Biochemist: A tryptophan flanked by glutamates stands out in a loop of our target, a DUF6957 family protein from Pseudomonadaceae.

The target reads: MSEDQARVIYRDSGVESMAIVRDWFVIPNDFDEWEWPPVPDYSLVKPFKLFCGEILEDRKQRDLGEVYITSYLRFFVNNNSFITANTTYLLVGEGGIVKNYNAVIEETLVDQILKFD

The starting minibinder, our first reference, reads: MSEEEKELVFQLRMYIAVLGDKFIGVIRRAKARGLSVEELKERARKRFNRAIKFIEREVDDEEAREKLIKLAKKYKEKVLNQ

Predicted starting complex, target first:
Amino acid sequence: MSEDQARVIYRDSGVESMAIVRDWFVIPNDFDEWEWPPVPDYSLVKPFKLFCGEILEDRKQRDLGEVYITSYLRFFVNNNSFITANTTYLLVGEGGIVKNYNAVIEETLVDQILKFD
Amino acid sequence: MSEEEKELVFQLRMYIAVLGDKFIGVIRRAKARGLSVEELKERARKRFNRAIKFIEREVDDEEAREKLIKLAKKYKEKVLNQ
């Protein structure tokens, strides 16, 4: 959605925990059977997190302009609202929905960093 | 700053955040199982230090370089304080 659309929703919504973010990617994050406690209830959450390149607004007063990775997805509405158990993220501008984690970062960059001495 | 460097900086921001999230998750799971986390923390320290060294040499824009190093150090401390 546009930033103006997001700011209207943000202003007019009664939702207590809401943020506006840009430069975002929906990233697969496989649930690990080792996680304890709690193992996420797969009927309530999906194995995805949101990478936020920038936080534009946040009712919880998180660091604006910082990168952020959310908790697990509950609902993804109209490809413009990423809803977790804790927060509704309004998605500004173009982003990405990726099918695997490595599709977000170029493998050549990862290799360069790992080989860097 | 060139468009090529803007893309590099964006991918480095993402790499740092993803690396931090993955190590926090693995360390929390190990702790929940009563396992030692010292080796995991040492591996994380090495990975963040390598990323910082890469940023220092490969990011030309001084402001972007300083912000990336600050971010990498922030995530490094988050992981090591788990």

Structural biologist: Every complex here is a computed model, so structures and binding outcomes are predictions rather than measurements.

Biochemist: What does R33N/A51L do in the binder?

Structural biologist: It is predicted to be harmless, with no advantage. Asn33 in helix 1 reaches target Pro38, and Leu51 in helix 2 rests against target Ile113, which alanine only grazed. The reference stays.

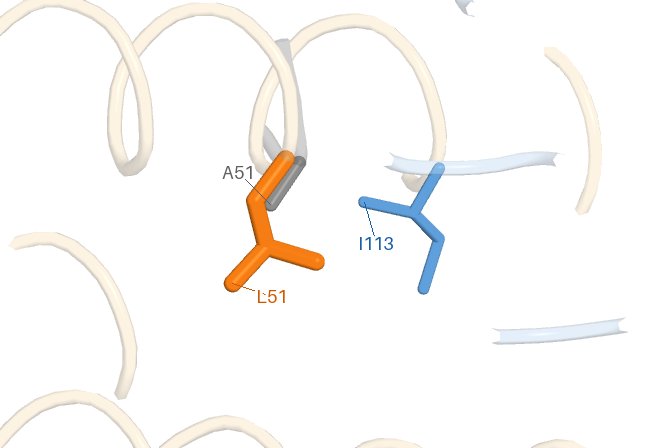
A51L beside target Ile113, with the old side chain gray, the new one orange and target residues blue. These views use one predicted model apiece and draw its polar contacts as dashes; only those that persist from model to model count as bonds in the text.

Biochemist: And A32M/A51V?

Structural biologist: Predicted affinity hardly moves. Met32 in helix 1 finds no lasting partner, and Val51 merely brushes target Ile113, as alanine did. Elsewhere, contacts are both gained and lost.

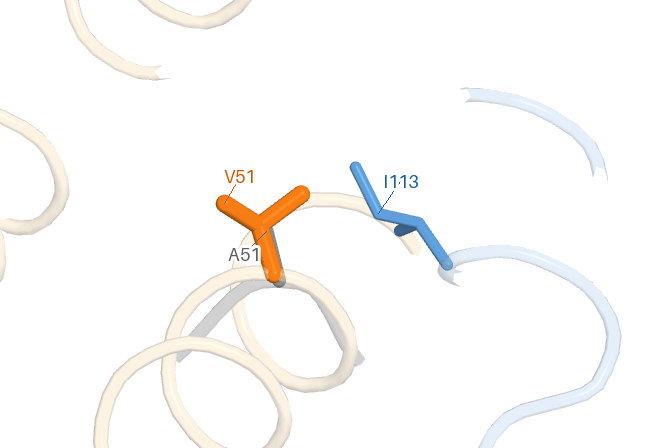
A51V beside target Ile113.

Biochemist: What about Y15F/E58K?

Structural biologist: This candidate is predicted to be harmless. Without its hydroxyl, ring 15 in helix 1 keeps target Val110 and Ile113 but leaves Ile105. Lys58 in helix 2 settles against target Phe116, without evident benefit.

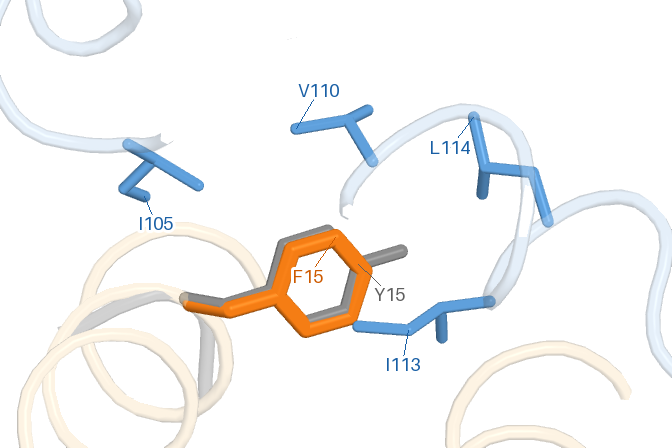
Y15F with target Ile105, Val110, Ile113 and Leu114.

Biochemist: How does Q11W/L71F fare?

Structural biologist: Predicted affinity falls. In the reference, Gln11 in helix 1 hydrogen-bonds to the backbone of target Glu106, and Leu71 in helix 3 touches target Val67. The bulkier rings may fit poorly, but the candidate cannot be placed reliably enough to tell.

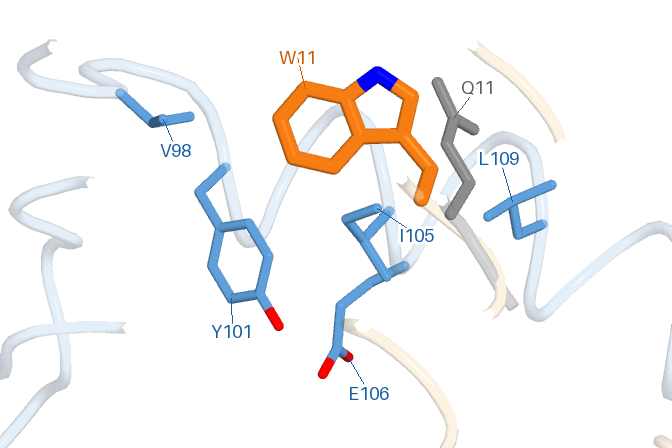
Q11W with target Tyr101, Ile105, Glu106 and Leu109.

Biochemist: And Y15I/E58S?

Structural biologist: Predicted affinity stays about level. The binder shifts, Ile15 trades target Ile105 for Leu114, and Ser58 loses glutamate's faint touch on target Phe116. Position 15 apparently tolerates different hydrophobic shapes.

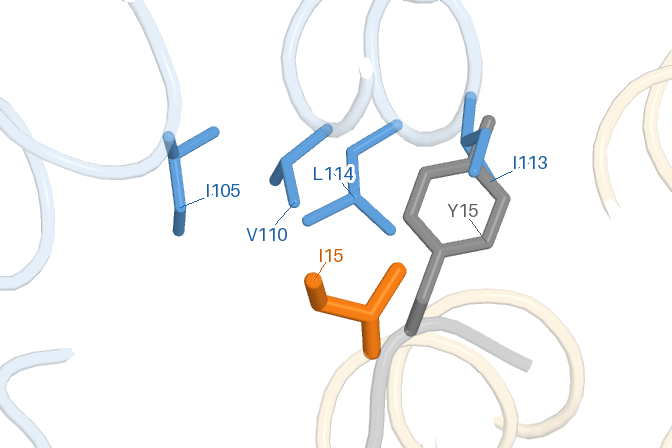
Y15I with target Ile105, Val110, Ile113 and Leu114.

Biochemist: What happens with M14L/F54I?

Structural biologist: Predicted affinity rises sharply, and this becomes the reference. Met14 in helix 1 lay against target Phe25, Phe51, Val104 and Ile105; leucine keeps Phe51 and takes up Ile27 and Tyr101. In helix 2, Ile54 gives up phenylalanine's hold on target Leu109, Gln112, Ile113 and Phe116.

The binder shifts, and its Lys22 gains a hydrogen bond to target Asn29 and a salt bridge to Asp32, although binder Asp21 approaches the like-charged target Glu35. Leucine may suit the hydrophobic strands, or losing the ring may free the binder to move; neither change is tested alone.

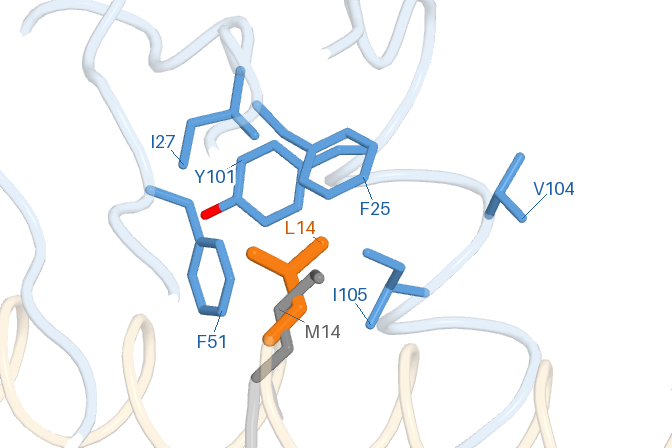
M14L with target Phe25, Ile27, Phe51 and Tyr101.

Biochemist: From there, what does E5L/V26K do?

Structural biologist: It is predicted to be harmful. Both sit in helix 1, where position 5 has no stable target contact either way. Val26 leaned on target Trp34, and lysine loses that contact as the binder moves. The indole may prefer a nonpolar neighbor.

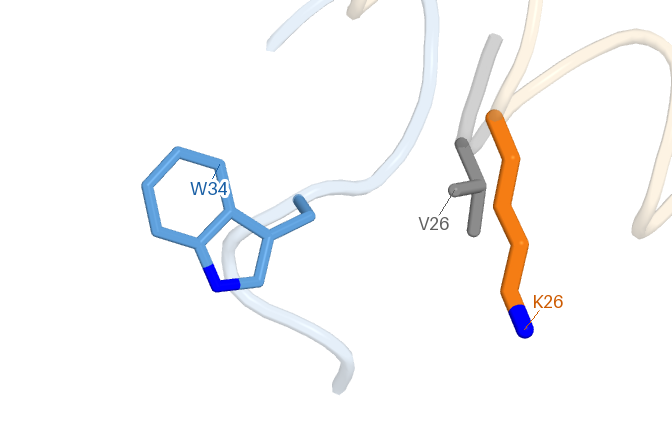
V26K beside target Trp34.

Biochemist: And L14I/K22H?

Structural biologist: Predicted affinity falls steeply. Ile14 keeps target Phe51 but exchanges Ile27 and Tyr101 for Val98 in a shifted pose. His22, shorter and mostly uncharged, loses lysine's links to target Asn29 and Asp32. Either change could be responsible.

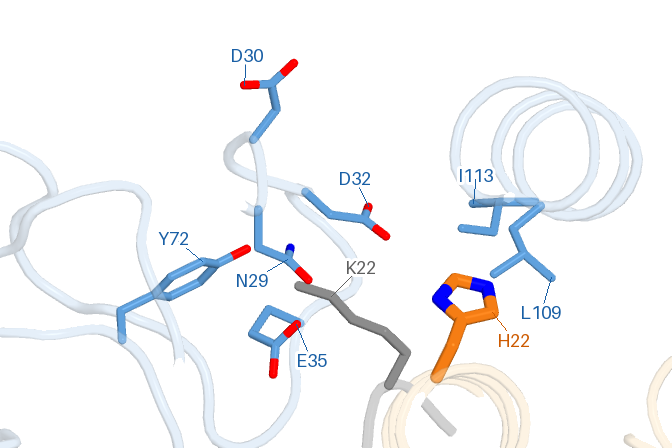
K22H with target Asn29, Asp30, Asp32 and Glu35.

Biochemist: What about E7R/F10L, in helix 1?

Structural biologist: The pair is predicted to be harmful. Position 7 still has no regular partner, and Leu10 retains phenylalanine's contact with target Phe25. However, the binder shifts and loses its links from Lys22 to target Asp32 and from Val26 to target Trp34, which may explain the decline.

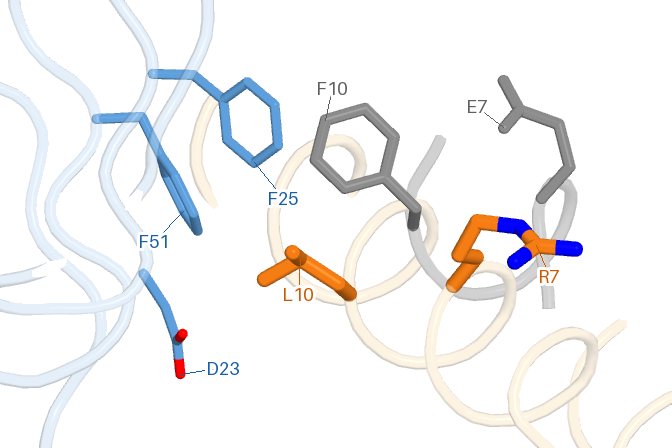
F10L and E7R with target Asp23, Phe25 and Phe51.

Biochemist: How about L14V/A17L?

Structural biologist: Predicted affinity falls a long way, and no dependable pose emerges. In the reference, Ala17 in helix 1 nestles against target Phe51 and Ile69. Leucine might crowd that spot, while Val14 might be too short to reach target Ile27.

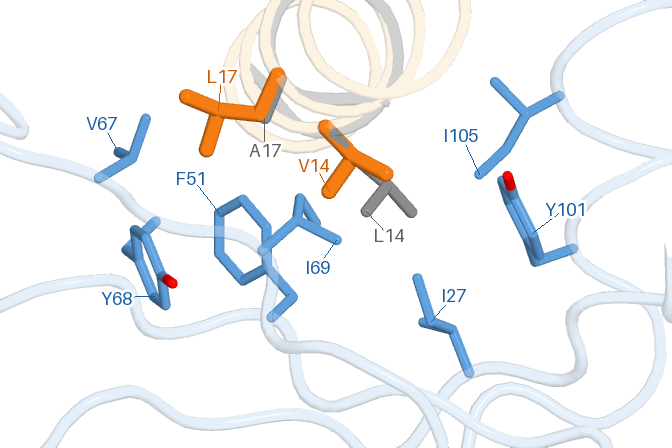
L14V and A17L laid onto the reference pose, with target Ile27, Phe51 and Ile69.

Biochemist: And F10L/L12S?

Structural biologist: That is predicted to be harmless, leaving the reference in place. Leu10 still meets target Phe25, and position 12 in helix 1 has no firm contact to lose. Binder Arg13 swaps a hydrogen bond to the backbone of target Gly53 for a salt bridge with Asp23.

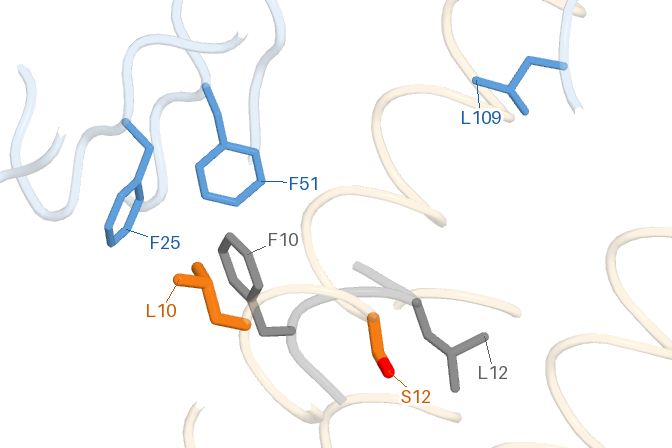
F10L and L12S with target Phe25, Phe51 and Leu109.

Biochemist: What comes of Q11I/L14Y?

Structural biologist: It is predicted to be very harmful. Gln11 now only skims target Ile105, whereas Leu14 sits among target Ile27, Phe51 and Tyr101. A large, polar-tipped tyrosine may not fit there, though the candidate's placement is too uncertain to show it.

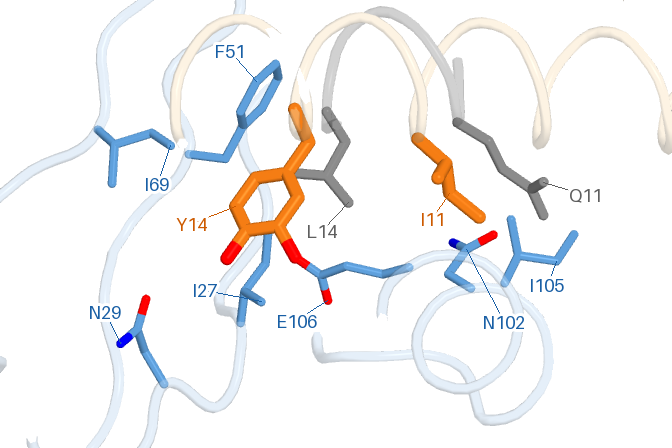
L14Y and Q11I with target Ile27, Phe51 and Ile105.

Biochemist: And F10L/Y75F?

Structural biologist: This is predicted to be helpful, and it becomes the reference. In helix 3, Tyr75 hydrogen-bonded to the backbone of target Val67; phenylalanine makes nonpolar contact with that valine instead. Leu10 keeps target Phe25, and binder Arg13 again moves from target Gly53 to Asp23. Since F10L brings no gain in its other pairings, Phe75 is the likelier contributor, but it is not tested alone.

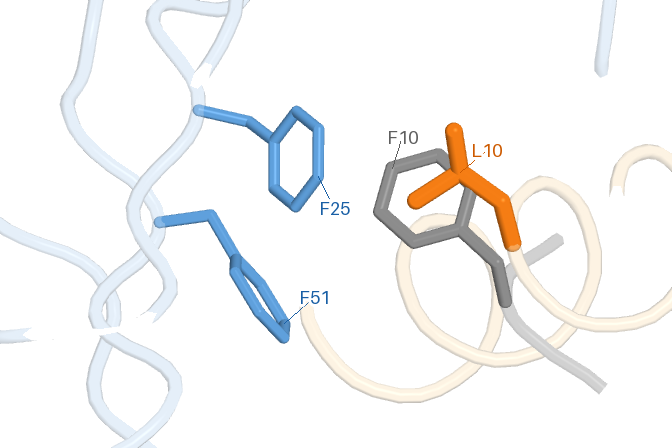
F10L with target Phe25 and Phe51.

Biochemist: What does A32L/F75V do?

Structural biologist: Predicted affinity falls sharply. Leu32 touches target Trp36, as alanine did, but Val75 loses target Val67, and binder Lys74 loses its salt bridge to target Glu66. Valine may be too small to keep helix 3 seated, though Leu32 could also contribute.

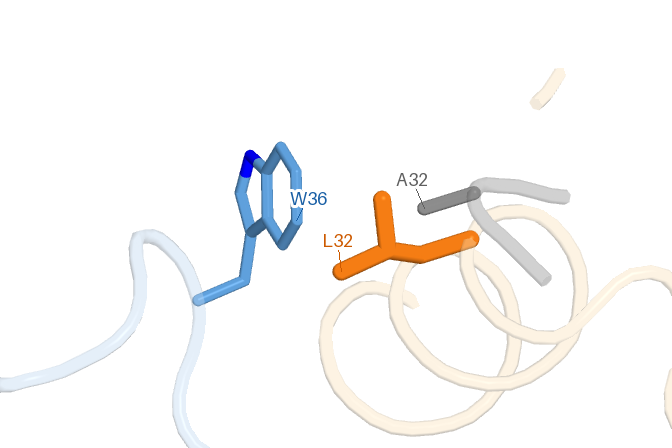
A32L beside target Trp36.

Biochemist: And V26K/R43E?

Structural biologist: This candidate is predicted to be harmful. Position 43 in helix 2 has no settled target partner before or after. Lys26 keeps target Trp34 this time, yet binder Leu14 loses target Ile27, and binder Lys22 its bridge to target Asp32. Both candidates carrying Lys26 decline, hinting that it unsettles the fit along this loop.

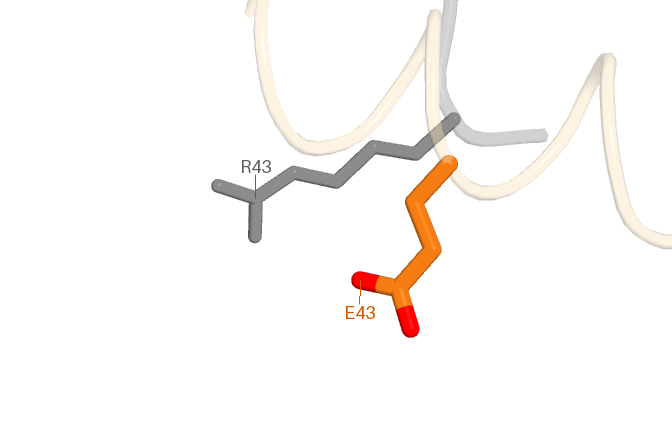
R43E, with no target residue near enough to draw.

Biochemist: How does R13K/G20A fare, in helix 1?

Structural biologist: Predicted affinity falls heavily. Lys13 stays against target Phe51 but loses the bridge to Asp23, while Ala20, like glycine, makes no persistent contact. Arginine's reach and forked tip may matter beyond its charge, although an effect of Ala20 cannot be excluded.

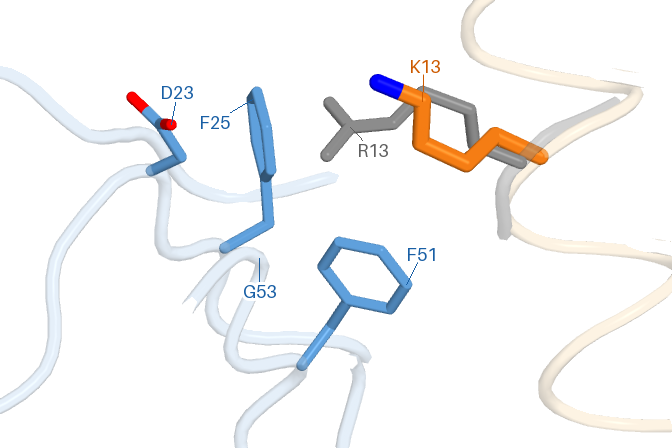
R13K with target Asp23, Phe25, Phe51 and Gly53.

Biochemist: And Q11H/L71Y?

Structural biologist: It is predicted to be strongly harmful, with no trustworthy pose. Gln11 has no stable partner in the reference, while Leu71 rests on target Val67. An aromatic ring may be too bulky at 71, but both candidates with one also change position 11.

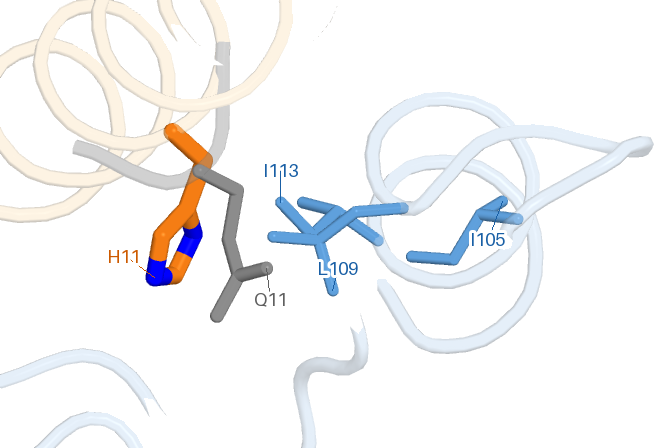
Q11H with target Ile105, Leu109 and Ile113.

Biochemist: Which design comes out best overall?

Structural biologist: The one carrying F10L/M14L/F54I/Y75F. Its predicted affinity is far above the start's, and its interface is modeled with confidence.

Its sequence is: MSEEEKELVLQLRLYIAVLGDKFIGVIRRAKARGLSVEELKERARKRFNRAIKIIEREVDDEEAREKLIKLAKKFKEKVLNQ

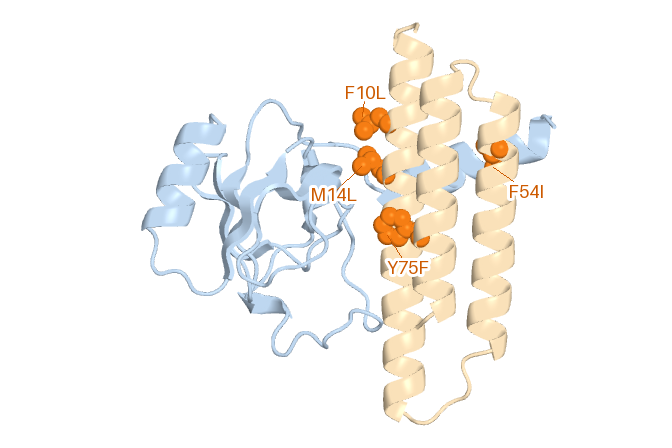
The final complex, with the target pale blue, the binder pale orange and side chains differing from the start as orange spheres.

Biochemist: So what does this target want from a binder?

Structural biologist: The predictions favor a compact hydrophobic face on helix 1: Leu10 on target Phe25, Leu14 among target Ile27, Phe51 and Val98, and small Ala17 against target Phe51 and Ile69. Around it, binder Arg13, Asp21 and Lys22 form salt bridges with target Asp23, Lys49 and Asp32, respectively.

Farther along, binder Val26, Arg28, Arg29 and Ala32 cover the target loop bearing Trp34 and Trp36, with Arg29 hydrogen-bonding to its backbone. Helix 3 supplies hydrophobic Leu71 and Phe75 for target Val67, and positive Lys74 for target Glu66.

Because changes come in pairs, the warnings are tentative. The predictions disfavor beta-branched residues or tyrosine at binder position 14, extra bulk at 17 or 71, a small side chain at 75, lysine at 26, and replacing Gln11, Arg13 or Lys22.